# Tutorial: Reading a Minibinder Interface One Mutation at a Time

The target is a histidine phosphatase family protein from a Saprospiraceae bacterium.

Target sequence: MKKLYLVRHAKSSWDDYTLPDEKRPLNSRGKRDAPVMAGVLTRKAPELAWLVSSPAKRAYTTAKVFAKDLGLTKEKLNRDARLYHASAHQIMHVIKETDDTIDEVAVFGHNPGMTDFLNRYTDGYVDNIPTCGLAIIHFDVEKWSGSDSKPGKLVEFLYPKMLGLF

Starting minibinder sequence: MTEDEKLKKKANDLVKELLNEYKSGELSEEEVIKFLEKGKKDPKVAKLWDFVLEEVGKNPDLRKFKEKLDDQ

Backbone model:
């Protein structure tokens, strides 16, 4: 059993139009939502100890909040440039490279690739993964390289609005 | 990559995320228009914004915003 925690970055700021997209920070809503959703993930996956993030500031900042809440050291949070605006296929490619001694991984990234990933590779369907949305996915496989051999099970889908944050 | 290719990539990445937040309802039409207007008026980003507005105009869900800006 391999477990994937798919997280879209928390809400970013559009106030500074001069920033390149990869450097746009979280806004006040994103800074509020990320700790709440991190607590949700920690309660549901207390053994989770491997995080991989897009290097975009909004994604990596979100991932750092989650790592802190899980009590993880820096080496457990990794950046992977391939996750920056990754397609569903590219997200799967990154996941399949995960060390097979790791049974649980969280990935932090962007739409539309994350929504497309959920709809393409799981038995579930959503119209959209909102910012700081969390999808819990189980692959009934022995190795990450087999994660696309059959649909994963969408175990749970959670997001800030559902929890009354706005 | 040429400087133009670098700017096109930056514009494409920015427009992708703008679209994602617009379609998800996380950005209103007013917020999208304000953002595009601010960049259009700033000579520091003029070349980048040419590519941004080009990408906006190509996208069926966003092109109404370019049309509104062109009519101003």
């Amino acid at each position: 059993m391999k477990k994937l925690y798919l997280v879209r970055h928390a809400k970013s700021s559009w106030d500074d139009y001069t920033l390149p997209d990869e450097k746009r920070p979280l806004n006040s809503r994103g800074k509020r939502d990320a700790p709440v959703m991190a607590g949700v993930l920690t309660r549901k996956a207390p053994e989770l100890a491997w995080l991989v993030s897009s290097p975009a500031k909004r994604a990596y900042t979100t991932a750092k909040v989650f790592a802190k809440d899980l009590g993880l050291t820096k080496e457990k949070l990794n950046r992977d440039a391939r996750l920056y605006h990754a397609s569903a296929h590219q997200i799967m490619h990154v996941i399949k490279e995960t060390d097979d001694t790791i049974d649980e991984v969280a990935v932090f990234g962007h739409n539309p690739g994350m929504t497309d990933f959920l709809n393409r590779y799981t038995d579930g369907y959503v119209d959209n993964i909102p910012t700081c949305g969390l999808a819990i996915i189980h692959f009934d496989v022995e190795k990450w390289s087999g994660s696309d051999s059959k649909p994963g099970k969408l175990v749970e889908f959670l997001y800030p609005k559902m929890l009354g944050l706005f | 990559m040429t400087e133009d290719e670098k700017l096109k990539k930056k514009a494409n990445d920015l427009v992708k995320e703008l679209l994602n937040e617009y379609k998800s309802g996380e950005l209103s039409e007013e917020e999208v228009i304000k953002f595009l207007e601010k960049g259009k008026k700033d000579p520091k980003v003029a070349k980048l914004w040419d590519f941004v507005l080009e990408e906006v105009g190509k996208n069926p869900d966003l092109r109404k915003f370019k049309e509104k800006l062109d009519d101003q």

Every structure and binding effect described here is computed from predicted models; none has been measured.

## The middle of helix 1

The first mutant carries Leu14Tyr. Leu14 sits in the binder's first helix, where its nonpolar side chain rests against the target's Trp14 and Asp21. Tyrosine is larger, aromatic and carries a hydroxyl group.

When Leu14Tyr is modeled, the complex with the target is destabilized, so the starting design remains the current lead. The model does not place Tyr14 reliably, so its new contacts cannot be read. A likely reason is that the bulkier side chain fits poorly in the space leucine occupied.

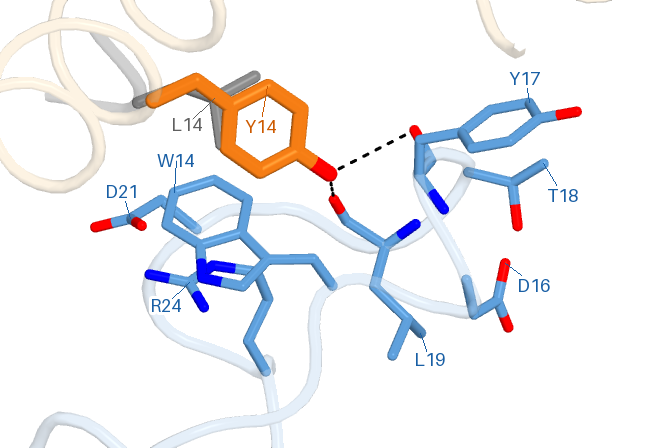
Leu14Tyr, with the old side chain in gray, the new one in orange and target residues, including Trp14 and Asp21, in blue. Dashes in these pictures mark polar contacts in a single prediction; the text follows the consensus of the predictions, so the two can differ.

## The loop after helix 1

The next mutation is Leu27Phe. Leu27 lies in the loop that follows helix 1 and makes nonpolar contact with the target's Trp14. Phenylalanine is also nonpolar, but it is larger and flat.

The predicted outcome of Leu27Phe for engagement of the target is a loss, and the current lead stays as it was. The position of Phe27 is uncertain in the model. Since the nonpolar character is kept, size or shape is the likelier problem.

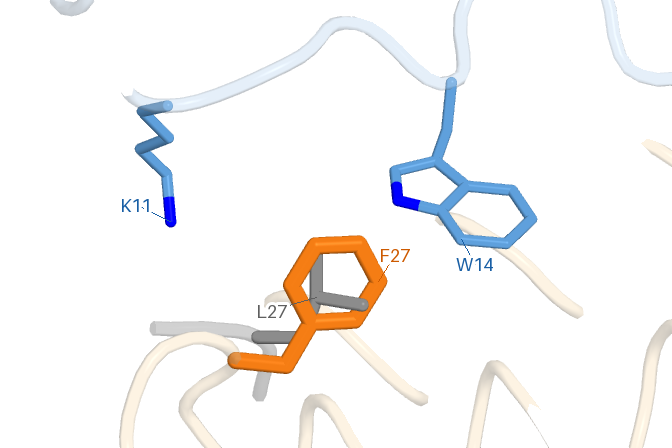
Leu27Phe beside the target's Lys11 and Trp14.

One residue earlier in the same loop, the mutation is Glu26Arg. Glu26 is busy: it forms salt bridges with the target's Arg8 and Arg29, its backbone hydrogen-bonds to Lys11, and its side chain hydrogen-bonds to Thr131, including that residue's backbone.

Note: Glu26Arg is expected to weaken the complex with the target, and by a large margin. The mutant is set aside. No dependable placement emerges for Arg26, but the charge reversal offers a plausible reason: a positive side chain would face Arg8, Lys11 and Arg29, which are positive too.

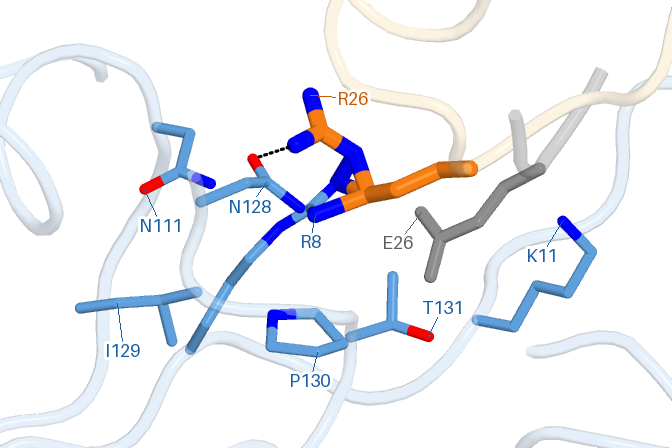
Glu26Arg near the target's Arg8, Lys11 and Thr131.

## Helix 1, from its first half to its center

The mutation here is Lys10Met. Lys10 is in the first half of helix 1 and has no steady contact with the target. Methionine is similarly long but uncharged.

When Lys10Met is modeled, the complex with the target is stabilized, and this mutant becomes the current lead. Met10 now sits against the target's Pro20. The likely gain is nonpolar contact with proline, where lysine had made no lasting contact.

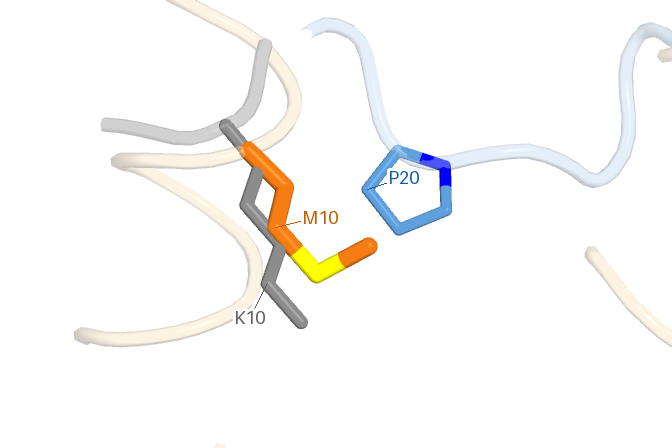
Lys10Met beside the target's Pro20.

The next mutant adds Glu17Asp to that lead. Glu17, in the center of helix 1, forms a salt bridge with the target's Arg58, hydrogen-bonds to His9 and lies against Trp14, Arg58 and His85. Aspartate keeps the negative charge on a shorter side chain.

The predicted outcome of Glu17Asp for engagement of the target is a loss, and a large one. The lead keeps Glu17. Asp17 has no trustworthy position in the model, but because the charge is unchanged, the shorter reach is the probable cause.

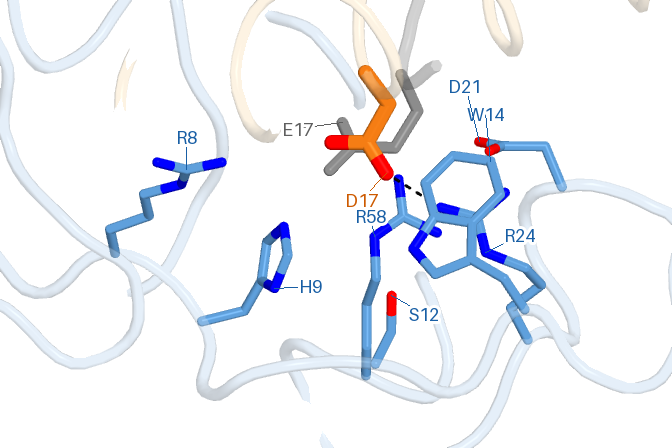
Glu17Asp among the target's His9, Trp14 and Arg58.

## The loop acid at position 26

This mutant carries Glu26His. In the current lead, Glu26 forms salt bridges with the target's Lys11 and Arg29, a backbone hydrogen bond to Lys11, and side-chain hydrogen bonds to Thr131. Histidine can hydrogen-bond, but it has no negative charge.

Note: Glu26His is expected to weaken the complex with the target severely, so glutamate stays. The model is not confident about where His26 goes. Losing the negative charge beside basic target residues is a reasonable explanation, and it also fits the arginine mutant at this position.

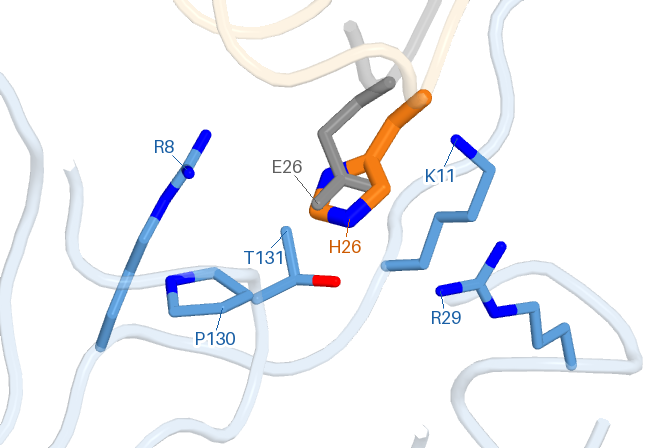
Glu26His near the target's Lys11, Arg29 and Thr131.

## The His85 side of helix 1

The mutation is Asp13Glu. Asp13, on helix 1, touches the target's Tyr84. Glutamate has the same charge and one more carbon in its side chain.

When Asp13Glu is modeled, the complex with the target is destabilized, and the current lead is unchanged. Glu13 still touches Tyr84, so the listed contacts do not explain the loss.

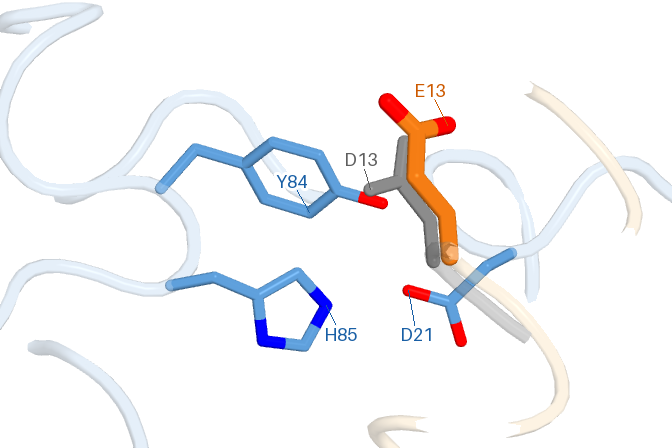
Asp13Glu beside the target's Tyr84 and His85.

Next comes Lys16Phe. Lys16, one helix turn before Asn20, lies against the target's His85. Phenylalanine replaces a flexible, charged side chain with an aromatic, nonpolar one.

The predicted outcome of Lys16Phe for engagement of the target is an improvement, and a large one. This mutant becomes the current lead. Phe16 keeps the contact with His85 and adds one with Pro112, which suggests that an aromatic surface suits this pair.

Neighboring contacts shift as well. The binder's Glu17 gains a hydrogen bond to His85, and its Glu21 exchanges a salt bridge with the target's Lys11 for one with Arg24. The binder's Leu14 loses its contact with the target's Trp14. The share of the gain due to each change is unknown.

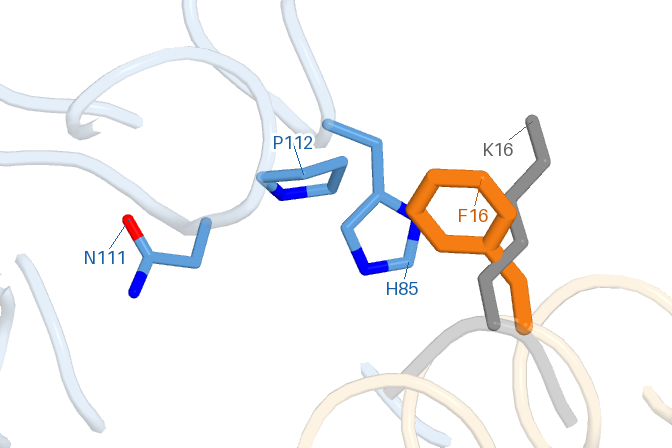
Lys16Phe against the target's His85 and Pro112.

The following mutant carries Glu17Lys. In the current lead, Glu17 has its salt bridge with the target's Arg58, a hydrogen bond to His85, and contacts with Trp14, Asp21 and Arg58. One feature is awkward: its negative charge is close to that of Asp21.

Note: Glu17Lys is expected to weaken the complex with the target by a wide margin, so the lead keeps its glutamate. Lys17 cannot be placed with confidence. Lysine could ease the repulsion from Asp21, but it would also put a positive charge near Arg58, and that cost probably dominates.

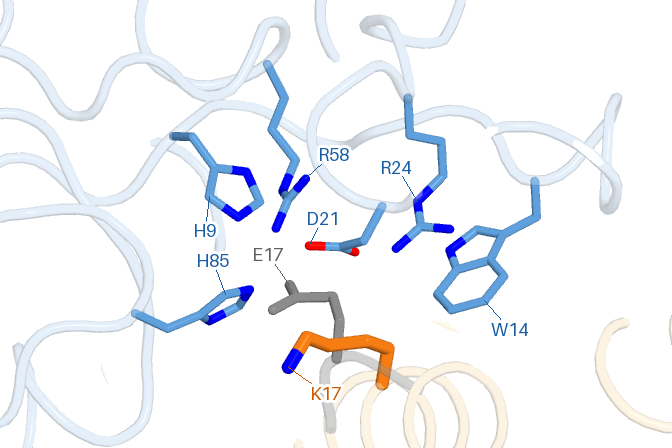
Glu17Lys among the target's Asp21, Arg58 and His85.

## The end of helix 1

Ser24Asp is the next mutation. Ser24 is near the end of helix 1, with only marginal contact with the target's Arg8 and Asn128. Aspartate adds a negative charge.

When Ser24Asp is modeled, the complex with the target is stabilized, and the mutant becomes the current lead. Asp24 forms a salt bridge with Arg8 and sits against Asn128. The new charge pairing is the likely source of the gain.

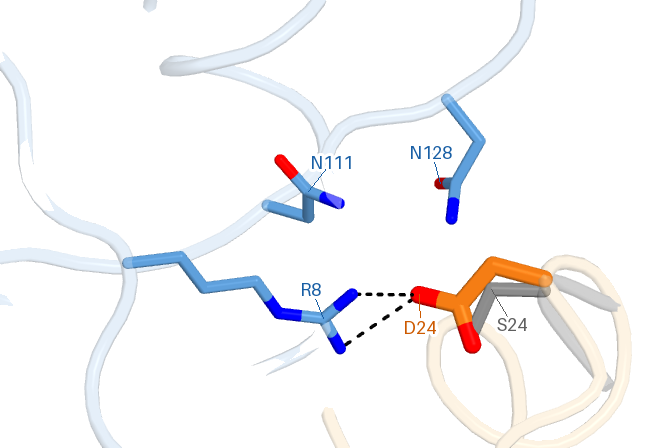
Ser24Asp beside the target's Arg8 and Asn128.

## The Pro20 contact and helix 2

This mutant carries Met10Lys, restoring the starting residue at position 10 while keeping Phe16 and Asp24. Met10 lies against the target's Pro20.

The predicted outcome of Met10Lys for engagement of the target is no clear change, so the lead retains Met10. Lys10 now touches Pro20 too, perhaps through the nonpolar part of its long side chain. Elsewhere, the binder's Trp49 loses its contact with the target's Tyr17. In this context, methionine's advantage appears small at most.

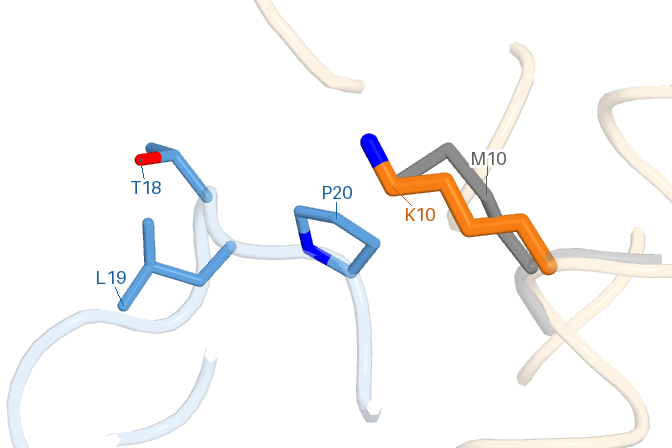
Met10Lys near the target's Leu19 and Pro20.

On the binder's second helix, the mutation is Lys38Arg. Lys38 rests against the target's Tyr17. Arginine keeps the positive charge and has more hydrogen-bonding capacity.

Note: Lys38Arg is expected to leave the complex with the target essentially unchanged, and Lys38 stays in the lead. Arg38 keeps the Tyr17 contact and adds a side-chain hydrogen bond to the backbone of the target's Asp15. That extra bond brings no clear predicted benefit.

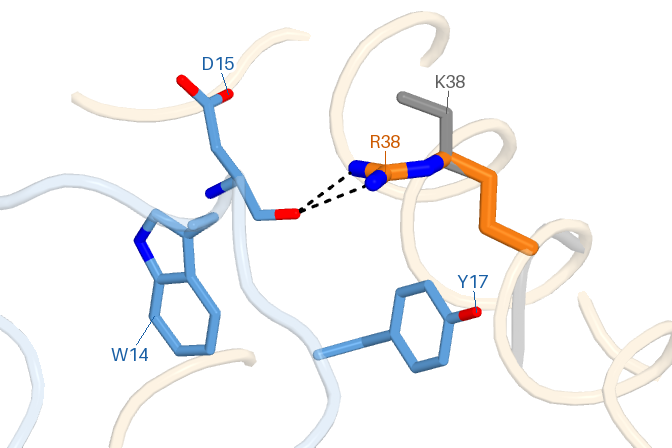
Lys38Arg beside the target's Asp15 and Tyr17.

Also on helix 2, the next mutation is Ile33Phe. Ile33 has no steady contact with the target, and the change substitutes a larger nonpolar side chain.

When Ile33Phe is modeled, the complex with the target is largely unaffected, and the lead keeps Ile33. Phe33 makes no lasting target contact either, which fits the flat result.

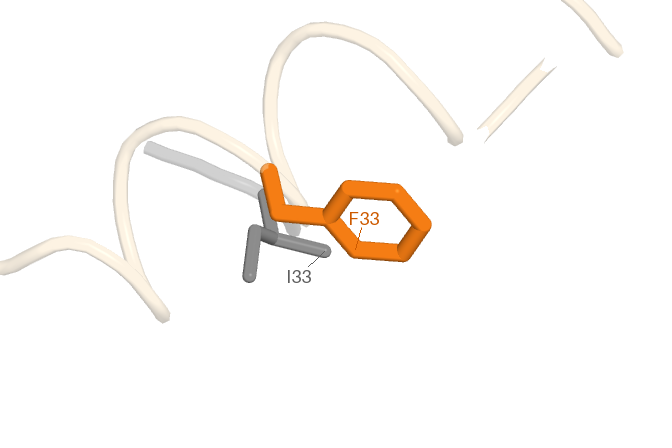
Ile33Phe, with no target residue close enough to be drawn.

## The Trp14 contact from loop and helix

The mutation Leu27Lys returns to the loop residue that touches the target's Trp14, putting a long, positively charged side chain in place of leucine.

The predicted outcome of Leu27Lys for engagement of the target is a heavy loss, and Leu27 remains. Lys27 still touches Trp14, but the binder's Glu21 loses its salt bridge with Arg24. The binder's Leu14 and Glu17 also lose contact with Asp21, though Leu14 gains one with Trp14. Charge probably suits this nonpolar contact poorly.

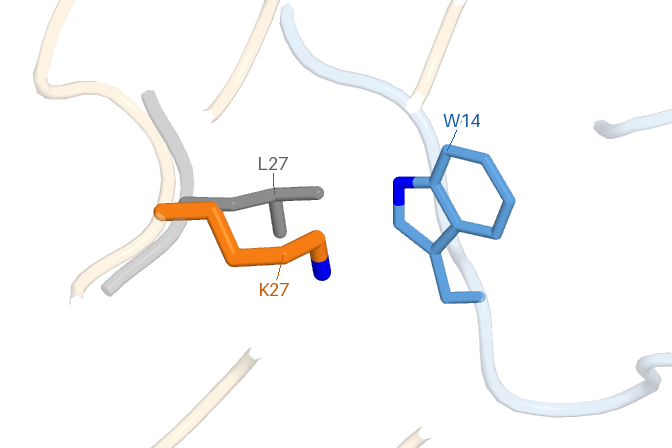
Leu27Lys beside the target's Trp14.

Leu14Phe is next, in helix 1. In the current lead, Leu14 touches the target's Asp21. Phenylalanine is aromatic like tyrosine but lacks the hydroxyl group.

Note: Leu14Phe is expected to weaken the complex with the target, so leucine stays. Phe14 keeps the Asp21 contact and adds Pro20, so the contact list does not account for the loss. Added bulk is a possible cause, and it would fit the tyrosine mutant as well.

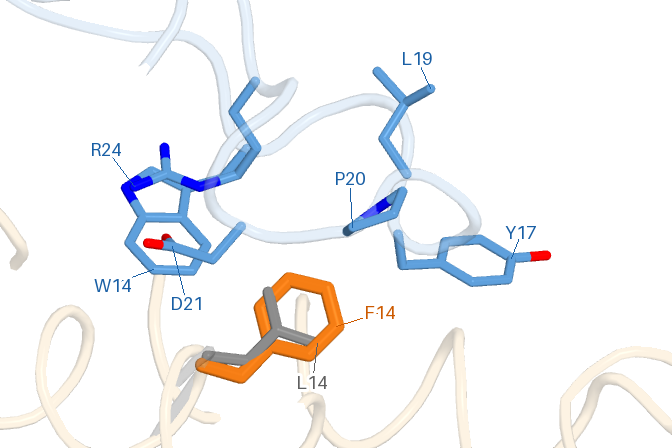
Leu14Phe near the target's Pro20 and Asp21.

## The acid at position 21 and the Tyr84 contact

The mutation Glu21Arg reverses a charge late in helix 1. Glu21 forms a salt bridge with the target's Arg24 and both hydrogen-bonds to and lies against Trp14.

When Glu21Arg is modeled, the complex with the target is strongly destabilized, and the lead keeps Glu21. The model gives no reliable location for Arg21. Placing a positive charge near Arg24 is the likely problem.

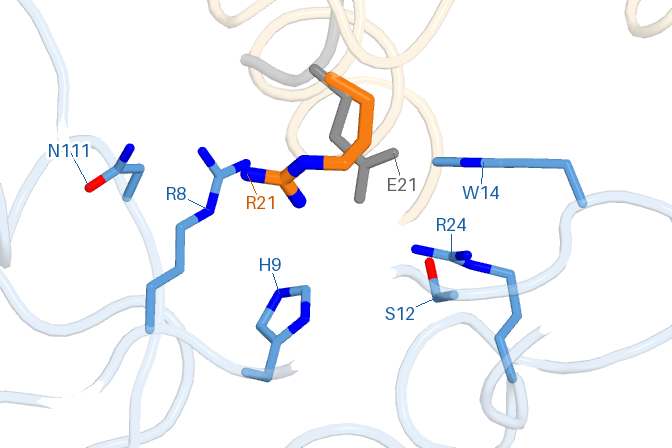
Glu21Arg, laid onto the earlier design's pose, near the target's Trp14 and Arg24.

The mutant that follows carries Asp13His. Asp13 touches the target's Tyr84; histidine brings an aromatic ring and removes the fixed negative charge.

The predicted outcome of Asp13His for engagement of the target is no clear change, and Asp13 stays. His13 keeps the Tyr84 contact and adds contact and a hydrogen bond with the target's Glu22, without a clear net gain.

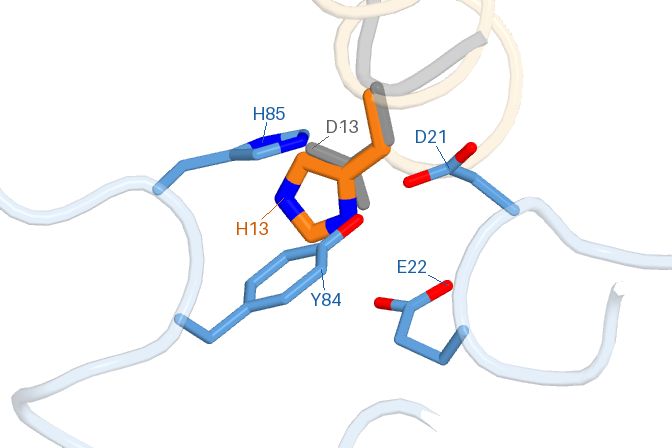
Asp13His beside the target's Glu22 and Tyr84.

## The assembled interface

The best design overall is the lead carrying Lys10Met, Lys16Phe and Ser24Asp. It is predicted to bind far better than the starting design.

Final minibinder sequence: MTEDEKLKKMANDLVFELLNEYKDGELSEEEVIKFLEKGKKDPKVAKLWDFVLEEVGKNPDLRKFKEKLDDQ

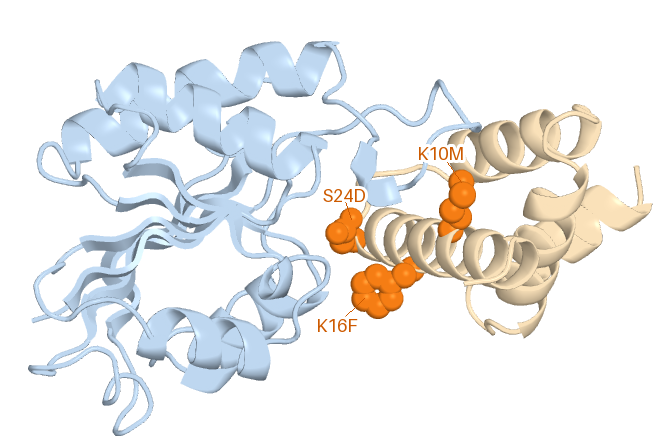
The whole final complex, with the target in pale blue, the binder in pale orange and the side chains changed from the start as orange spheres.

## What this target wants from a binder

The predictions favor acids facing the target's basic residues. Position 17 needs glutamate: both the shorter aspartate and the positive lysine are heavily penalized. Position 26 also favors glutamate over arginine or histidine, and position 21 favors glutamate over arginine. Aspartate at position 24 adds a useful partner for Arg8.

Nonpolar contacts need the right size. Leucine is favored at positions 14 and 27, where larger aromatics are predicted to hurt; lysine at 27 is worse still. Position 16, by contrast, favors phenylalanine against His85 and Pro112. Methionine at position 10 helps at first, but lysine performs about equally later, so that preference is weak.

Position 13 tolerates histidine but not glutamate, for reasons the contacts leave open. Positions 33 and 38 tolerate the single changes tried. Above all, the predictions advise against positive charge at 17, 21, 26 and 27, and against assuming that an added contact means stronger binding.